# Tuning a nanobody against an FeS cluster biogenesis protein

A phenylalanine on one strand of the target, an FeS cluster biogenesis domain-containing protein from Cytophagia, marks the spot where the starting nanobody's CDR2 and CDR3 loops converge. Hydrophobic side chains and accessible strand backbone surround it, with charged residues at the rim.

Target sequence: MSNTGAPVRFTESAKANLLPLVHDGKMPEPFIRVGMKGGTCGGTYVLGFDSKTEFDEEYLIDEIPLLIDRRQLLFVLGTEIDFEARANGFYLHKPSTL

Starting nanobody: QVQLQESGGGLVQPGGSLRLSCAASGLISRINIMGWFRQAPGKEREFVAMISFIFGGIDYADSVKGRFTISRDNGKNTVYLQMDSLKPEDTAVYYCAATTNFLLGSDEEEDYDSWGQGTQVTVSS

Modelled complex:
Amino acid sequence: MSNTGAPVRFTESAKANLLPLVHDGKMPEPFIRVGMKGGTCGGTYVLGFDSKTEFDEEYLIDEIPLLIDRRQLLFVLGTEIDFEARANGFYLHKPSTL
Amino acid sequence: QVQLQESGGGLVQPGGSLRLSCAASGLISRINIMGWFRQAPGKEREFVAMISFIFGGIDYADSVKGRFTISRDNGKNTVYLQMDSLKPEDTAVYYCAATTNFLLGSDEEEDYDSWGQGTQVTVSS
């Protein structure tokens, strides 16, 4: 598990909305998955509850247990997971610089 | 192994209202977002609305904002689409969809893993 090379990061707002689920044992699955769906030129980000598979790499980031499929790592690397209170939901952002 | 069943479609006059329902069954514990898409004759299927179960976020296509309202029952396994001020342009087959994703902006077909068979809504005089 890498602390300085974490593949994604959570904003303070995202942590505030996820950590209660983690701490209170209210996650319906053991991990949160960050990934891609579609696999075509129009693939989109996924953030959801999931269980580990043989393709997954496990991370613990800010006390949040997280999975990324190794085959998708480059597609999600460097994303920021944020919560928008006005929209009452989550977004993934890629930084404008690499 | 999630099954979705839509109901409530029909024929309605312009300016009228319909309420669609979508019941989810099977392996529903992992569903976090349910939504509605529609497909008019000769057109691609397009996003209509979505609701996130755990975090409560709601999103709509611009073409239906202010006229359509998505909601869900307390049990998390039925979602409704209240359609008011209906126009002929709203004529389409309406599909219910579900996914484990929590992201708002899940407005692409590829975001959704489970689909209903569709219910016809026809708006005409």

All structures and binding effects described here are computed, not measured. Numbering is sequential along each chain and follows no antibody scheme. Each trial mutates the reference, the best nanobody so far, and is compared with it.

## Trial 1: G57R and T100M

Gly57 in CDR2 shares a backbone hydrogen bond with target Asn88, while Thr100 in CDR3 only grazes target Leu47 and Gly48. Together, G57R and T100M are predicted to strengthen binding greatly, and both enter the reference.

Met100 lies against target Arg33, Val46, Gly48 and Asp50, whereas Arg57 loses the hydrogen bond and just brushes target Ala87 and Asn88. Elsewhere, the binder's Ser29, Ile54 and Phe55 gain contacts with target Glu29, Pro28 and Phe49, respectively. Methionine's longer reach plausibly helps, but the two mutations' effects cannot be separated.

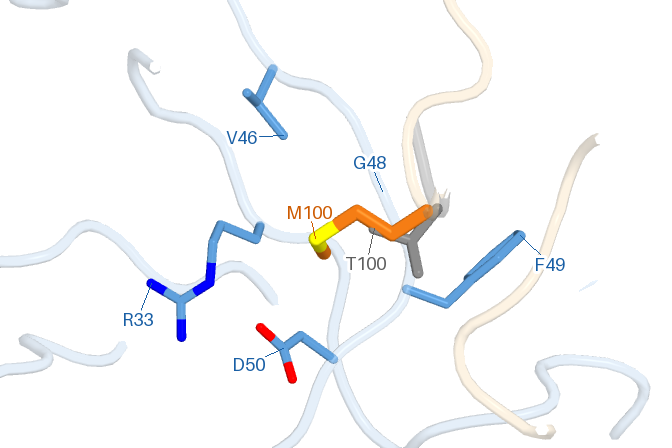
T100M, with the old side chain in gray, the new one in orange, and target Arg33, Val46, Gly48, Phe49 and Asp50 in blue. These views use one predicted model apiece and draw its polar contacts as dashes; the discussion ignores those that don't recur across predictions.

## Trial 2: F55L

Phe55 in CDR2 rests on target Leu21, Phe49 and the central phenylalanine, Phe90. With F55L, computed binding goes down, so the reference stands.

Leu55 keeps the Phe90 contact and its backbone bonds to target Asn88, but it no longer reaches Leu21 or Phe49. Binder Ile54 also leaves target Pro28. Leucine seems to give up hydrophobic contact for too little in return.

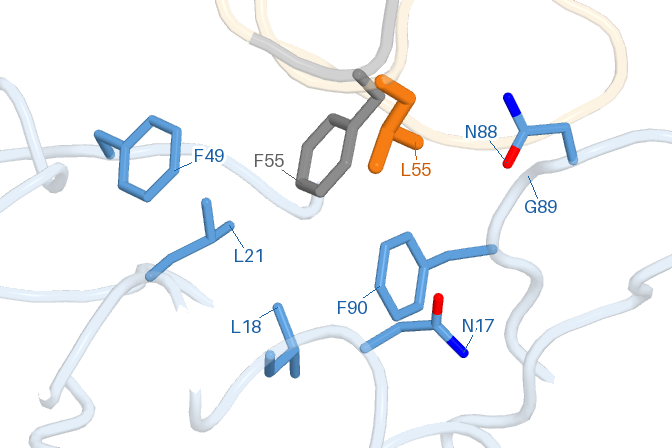
F55L near target Leu21, Phe49, Asn88 and Phe90.

## Trial 3: S29F and R30L

In CDR1, Ser29 hydrogen-bonds to target Glu29, and Arg30 leans on that glutamate while forming a salt bridge with target Asp50. Combining S29F and R30L is computed to be highly unfavorable, and neither is kept.

The variant has no reliable predicted placement, so its contacts are unknown. Replacing the polar partners of acidic residues with hydrophobic groups is a likely cost, though either mutation could dominate.

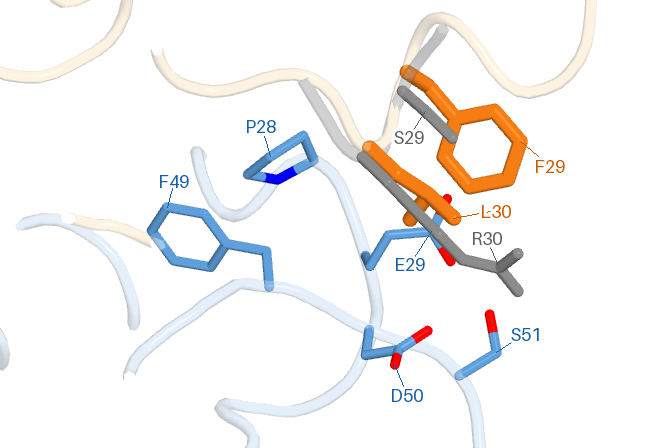
S29F and R30L, overlaid on the reference pose, near target Pro28, Glu29 and Asp50.

## Trial 4: S29M and F102H

S29M replaces the serine bonded to target Glu29. F102H alters a CDR3 residue that touches target Leu18, Leu47, Gly48, Phe49 and Phe90 and pairs its backbone with Leu47. The variant underperforms badly in silico and is dropped.

The modelled complex is too uncertain to interpret. Histidine, smaller and more polar than phenylalanine, probably suits this hydrophobic patch poorly, but losing the serine may also contribute.

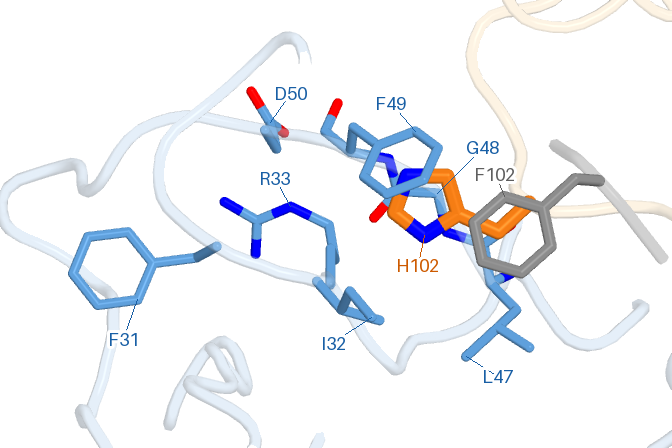
F102H near target Ile32, Arg33, Leu47, Gly48 and Phe49.

## Trial 5: S29A

S29A removes just the hydroxyl from the CDR1 serine that hydrogen-bonds to target Glu29. This is predicted to weaken binding, and serine stays.

Ala29 still touches the glutamate, but the hydrogen bond is gone. Because the chemical change is so small, this is a fairly clean suggestion that the bond matters.

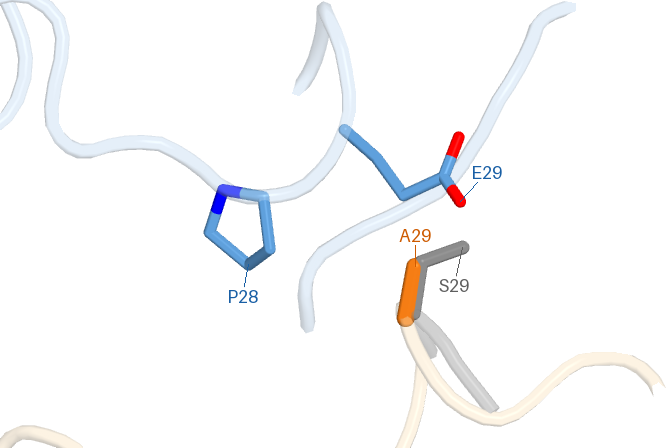
S29A beside target Pro28 and Glu29.

## Trial 6: S106Q

Ser106 lies in CDR3 and has no lasting contact with the target. The S106Q variant outperforms the reference in silico and takes its place.

Gln106 makes no lasting contact either, so the interface does not explain the gain. An effect on loop conformation is possible but remains a guess.

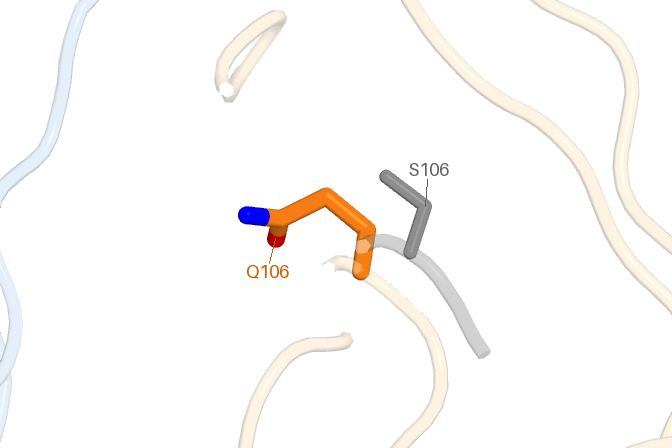
S106Q, with no target residue close enough to be drawn.

## Trial 7: R30K

R30K exchanges one positive side chain for another where CDR1 touches target Glu29 and forms a salt bridge with target Asp50. Computed binding is essentially unchanged, and the reference keeps arginine.

Lys30 preserves the salt bridge and lies against both acidic residues. The position appears to depend more on positive charge than on arginine's particular shape.

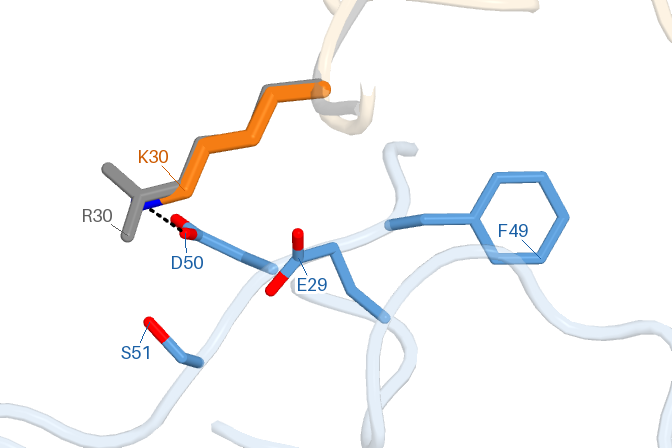
R30K near target Glu29, Phe49, Asp50 and Ser51.

## Trial 8: Y112S

Tyr112 in CDR3 makes only glancing contact with target Lys37. Y112S is computed to be strongly unfavorable and is discarded.

Ser112 has no persistent target contact, and binder Asn32 loses its contact with target Phe49. The tyrosine's own contact seems too slight to explain so large a drop. Its ring may instead support the shape of the binding loops.

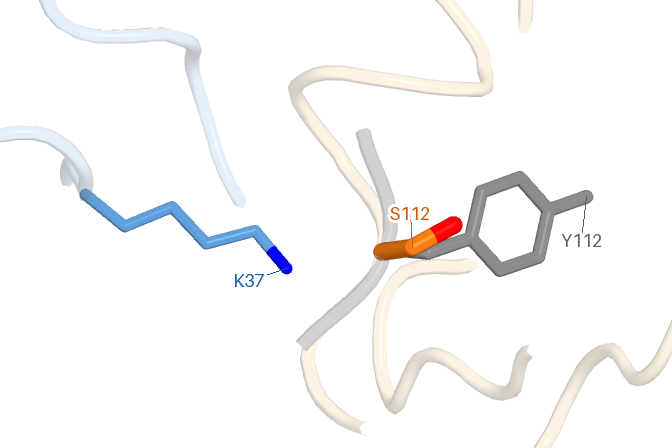
Y112S beside target Lys37.

## Trial 9: S29F and N101R

Binder Ser29 touches and hydrogen-bonds to target Glu29. Asn101 in CDR3 bonds to the backbone of target Tyr45 and Leu47 and rests against Val46 between them. With S29F and N101R together, computed binding falls steeply, leaving the reference as it is.

No dependable binding geometry emerges. Both mutations put a bulky side chain in place of a small hydrogen-bonding one, and this trial cannot divide the loss between them.

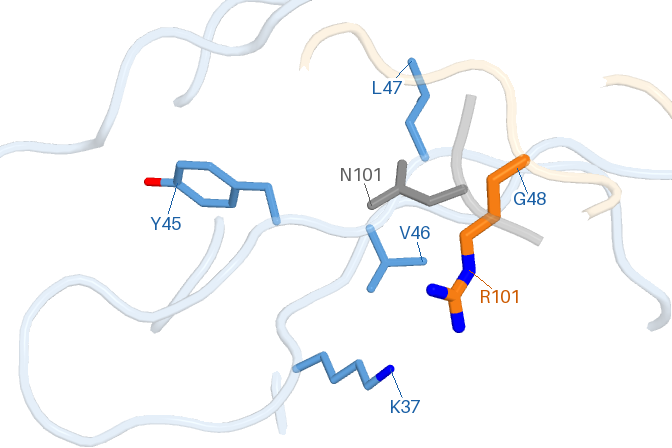
N101R near target Lys37, Tyr45, Val46 and Leu47.

## Trial 10: M100T and N101R

M100T restores the original threonine where binder Met100 covers target Val46, Gly48 and Asp50. Next door, N101R replaces the asparagine bonded to the backbone of target Tyr45 and Leu47. The pair is predicted to weaken binding greatly and is not carried forward.

The nanobody cannot be placed with confidence. Both positions face the same target strand, so CDR3 may lose its hold there, but the cost of removing methionine alone is unknown.

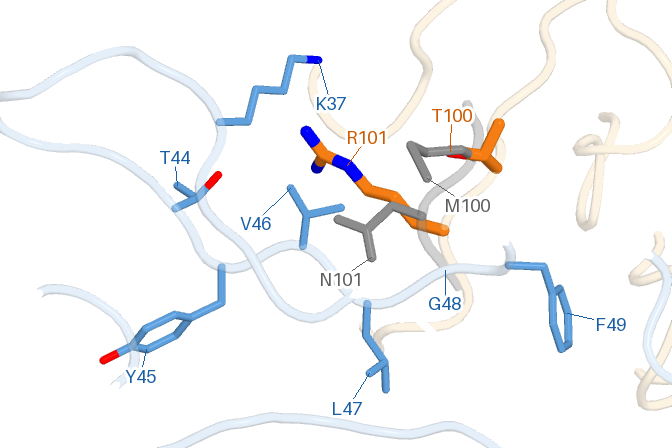
M100T and N101R along target Tyr45, Val46, Leu47 and Gly48.

## Trial 11: I54S

Ile54 in CDR2 contacts target Leu21, Pro28 and Phe49. The I54S variant performs about as well as the reference in silico, and isoleucine is retained.

Of those partners, Ser54 keeps only Phe49. The other contacts apparently add little, a reminder that a visible hydrophobic contact need not be an important one.

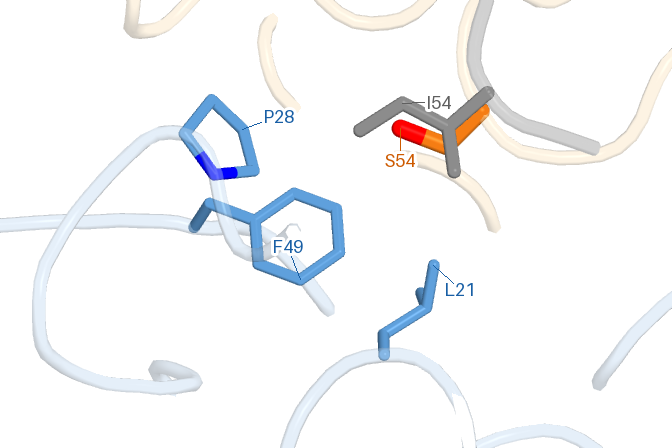
I54S near target Leu21, Pro28 and Phe49.

## Trial 12: D111E

Asp111 in CDR3 hydrogen-bonds through its backbone to target Lys37. D111E keeps the charge and lengthens the side chain by one carbon. The mutation is computed to be unfavorable, so aspartate remains.

Glu111 touches and hydrogen-bonds to target Thr44 instead, and binder Arg30 gains packing against target Asp50. These additions seem not to make up for the lost bond to Lys37.

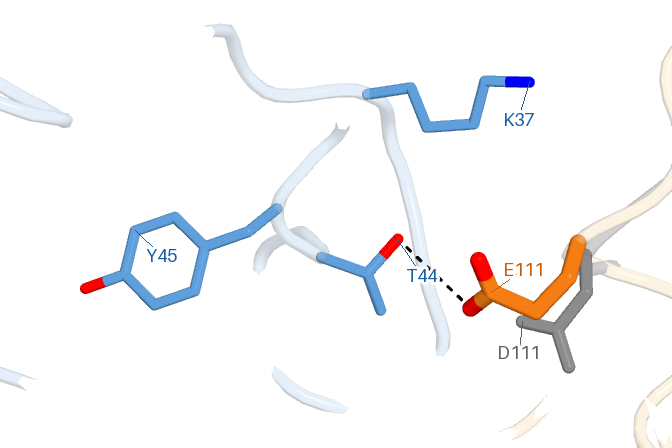
D111E near target Lys37, Thr44 and Tyr45.

## Trial 13: L103R

Leu103 in CDR3 nestles among target Tyr45, Val46 and Leu47 on one strand and Phe90, Tyr91 and Leu92 on another. L103R sends computed binding sharply down and is rejected.

Arg103 hydrogen-bonds to target Thr44 and the Tyr45 backbone, but packs only against Tyr45 and Leu92. Binder Phe102 and Leu104 gain some contact, while Asp111 loses its bond to target Lys37. The new polar bonds probably cannot repay the cost of bringing a charge into a hydrophobic site that leucine filled well.

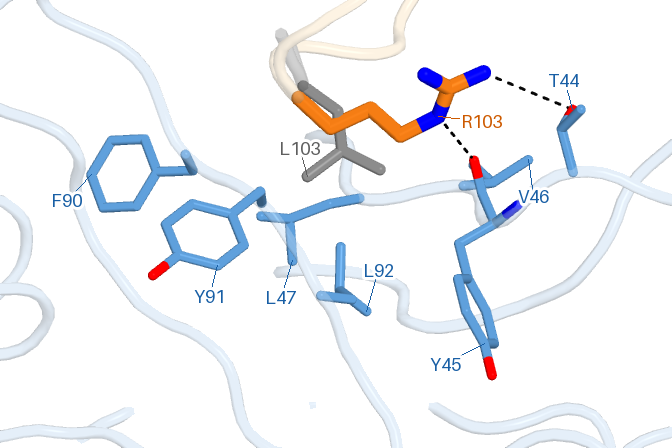
L103R among target Thr44, Tyr45, Leu47, Phe90 and Leu92.

## Trial 14: F55T

F55T puts a small, polar residue in place of the CDR2 ring lying against target Leu21, Phe49 and Phe90. Computed binding goes up, and this variant becomes the reference.

Thr55 touches target Asn88 and Phe90. Its backbone bonds to Asn88, and its hydroxyl bonds to that residue's backbone. Binder Arg57 settles against target Ala87, although the binder's Asn32 and Ile54 lose some hydrophobic contacts. Leucine at position 55 also made the backbone bond yet underperformed in silico, so the hydroxyl's bond and the closer fit to Asn88 probably make the difference.

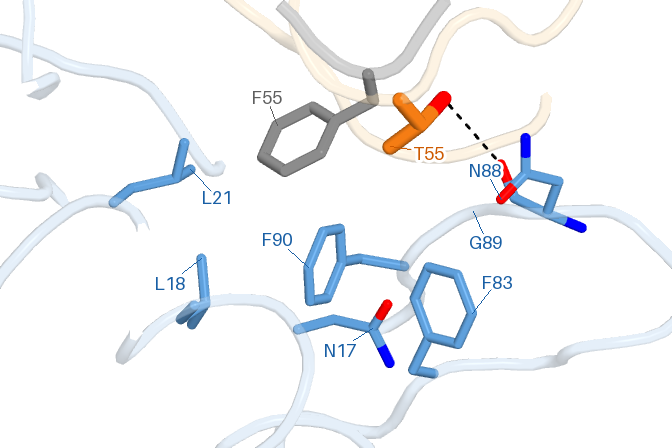
F55T near target Leu21, Phe83, Asn88 and Phe90.

## Trial 15: N101R

N101R now appears alone, replacing the CDR3 asparagine that touches target Val46 and bonds to the backbone of Tyr45 and Leu47. It underperforms in silico by a wide margin, and asparagine stays.

Once more, the predicted pose is unreliable. Asparagine's short amide can both donate and accept hydrogen bonds along a strand, a fit arginine is unlikely to reproduce. This mutation could account for the losses in trials 9 and 10, though that does not show its companions were harmless.

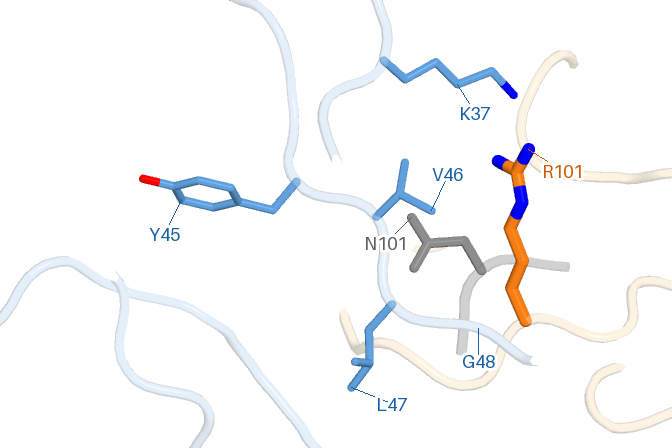
N101R beside target Tyr45, Val46, Leu47 and Gly48.

## Trial 16: R57W

Arg57 in CDR2 now rests on target Ala87 and hydrogen-bonds to its backbone. R57W is predicted to weaken binding substantially, so the reference keeps arginine.

Trp57 still touches the alanine but makes no hydrogen bond. A rigid aromatic ring seems a poor substitute for a flexible donor that can reach the backbone of this target loop.

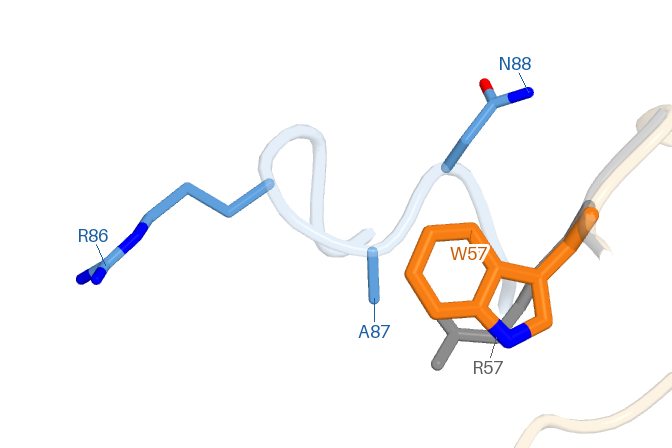
R57W near target Arg86, Ala87 and Asn88.

## What this target wants from a binder

The best design comes from trial 14. It carries F55T, G57R, T100M and S106Q, and it far outperforms the starting nanobody in silico, with a confidently modelled interface.

Final nanobody: QVQLQESGGGLVQPGGSLRLSCAASGLISRINIMGWFRQAPGKEREFVAMISFITGRIDYADSVKGRFTISRDNGKNTVYLQMDSLKPEDTAVYYCAATMNFLLGQDEEEDYDSWGQGTQVTVSS

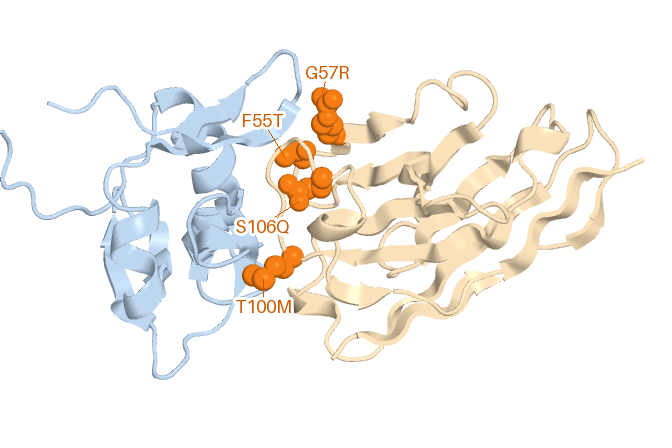
The final complex, with the target in pale blue, the binder in pale orange and the side chains that differ from the start as orange spheres.

The predictions favor a CDR3 that combines hydrophobic packing with hydrogen bonds to the target's strand backbone. That means a short amide at binder position 101 and nonpolar side chains at 103 and probably 102. Met100 extends this surface, though it was never tested alone. Binder Leu104, paired with the backbone of target Phe90, and Asp113, salt-bridged to target Lys37, were never mutated.

Around this core, the predictions favor specific polar contacts from the binder: a hydroxyl at 29 for target Glu29, a positive charge at 30 for target Asp50, threonine at 55 for target Asn88 and arginine at 57 for target Ala87. Binder position 54 tolerates serine, while Gln106 and Tyr112 are preferred for reasons their direct contacts leave unclear.

The computed results argue against arginine at 101 or 103, tryptophan at 57 and serine at 112, and less strongly against alanine at 29, leucine at 55 and glutamate at 111.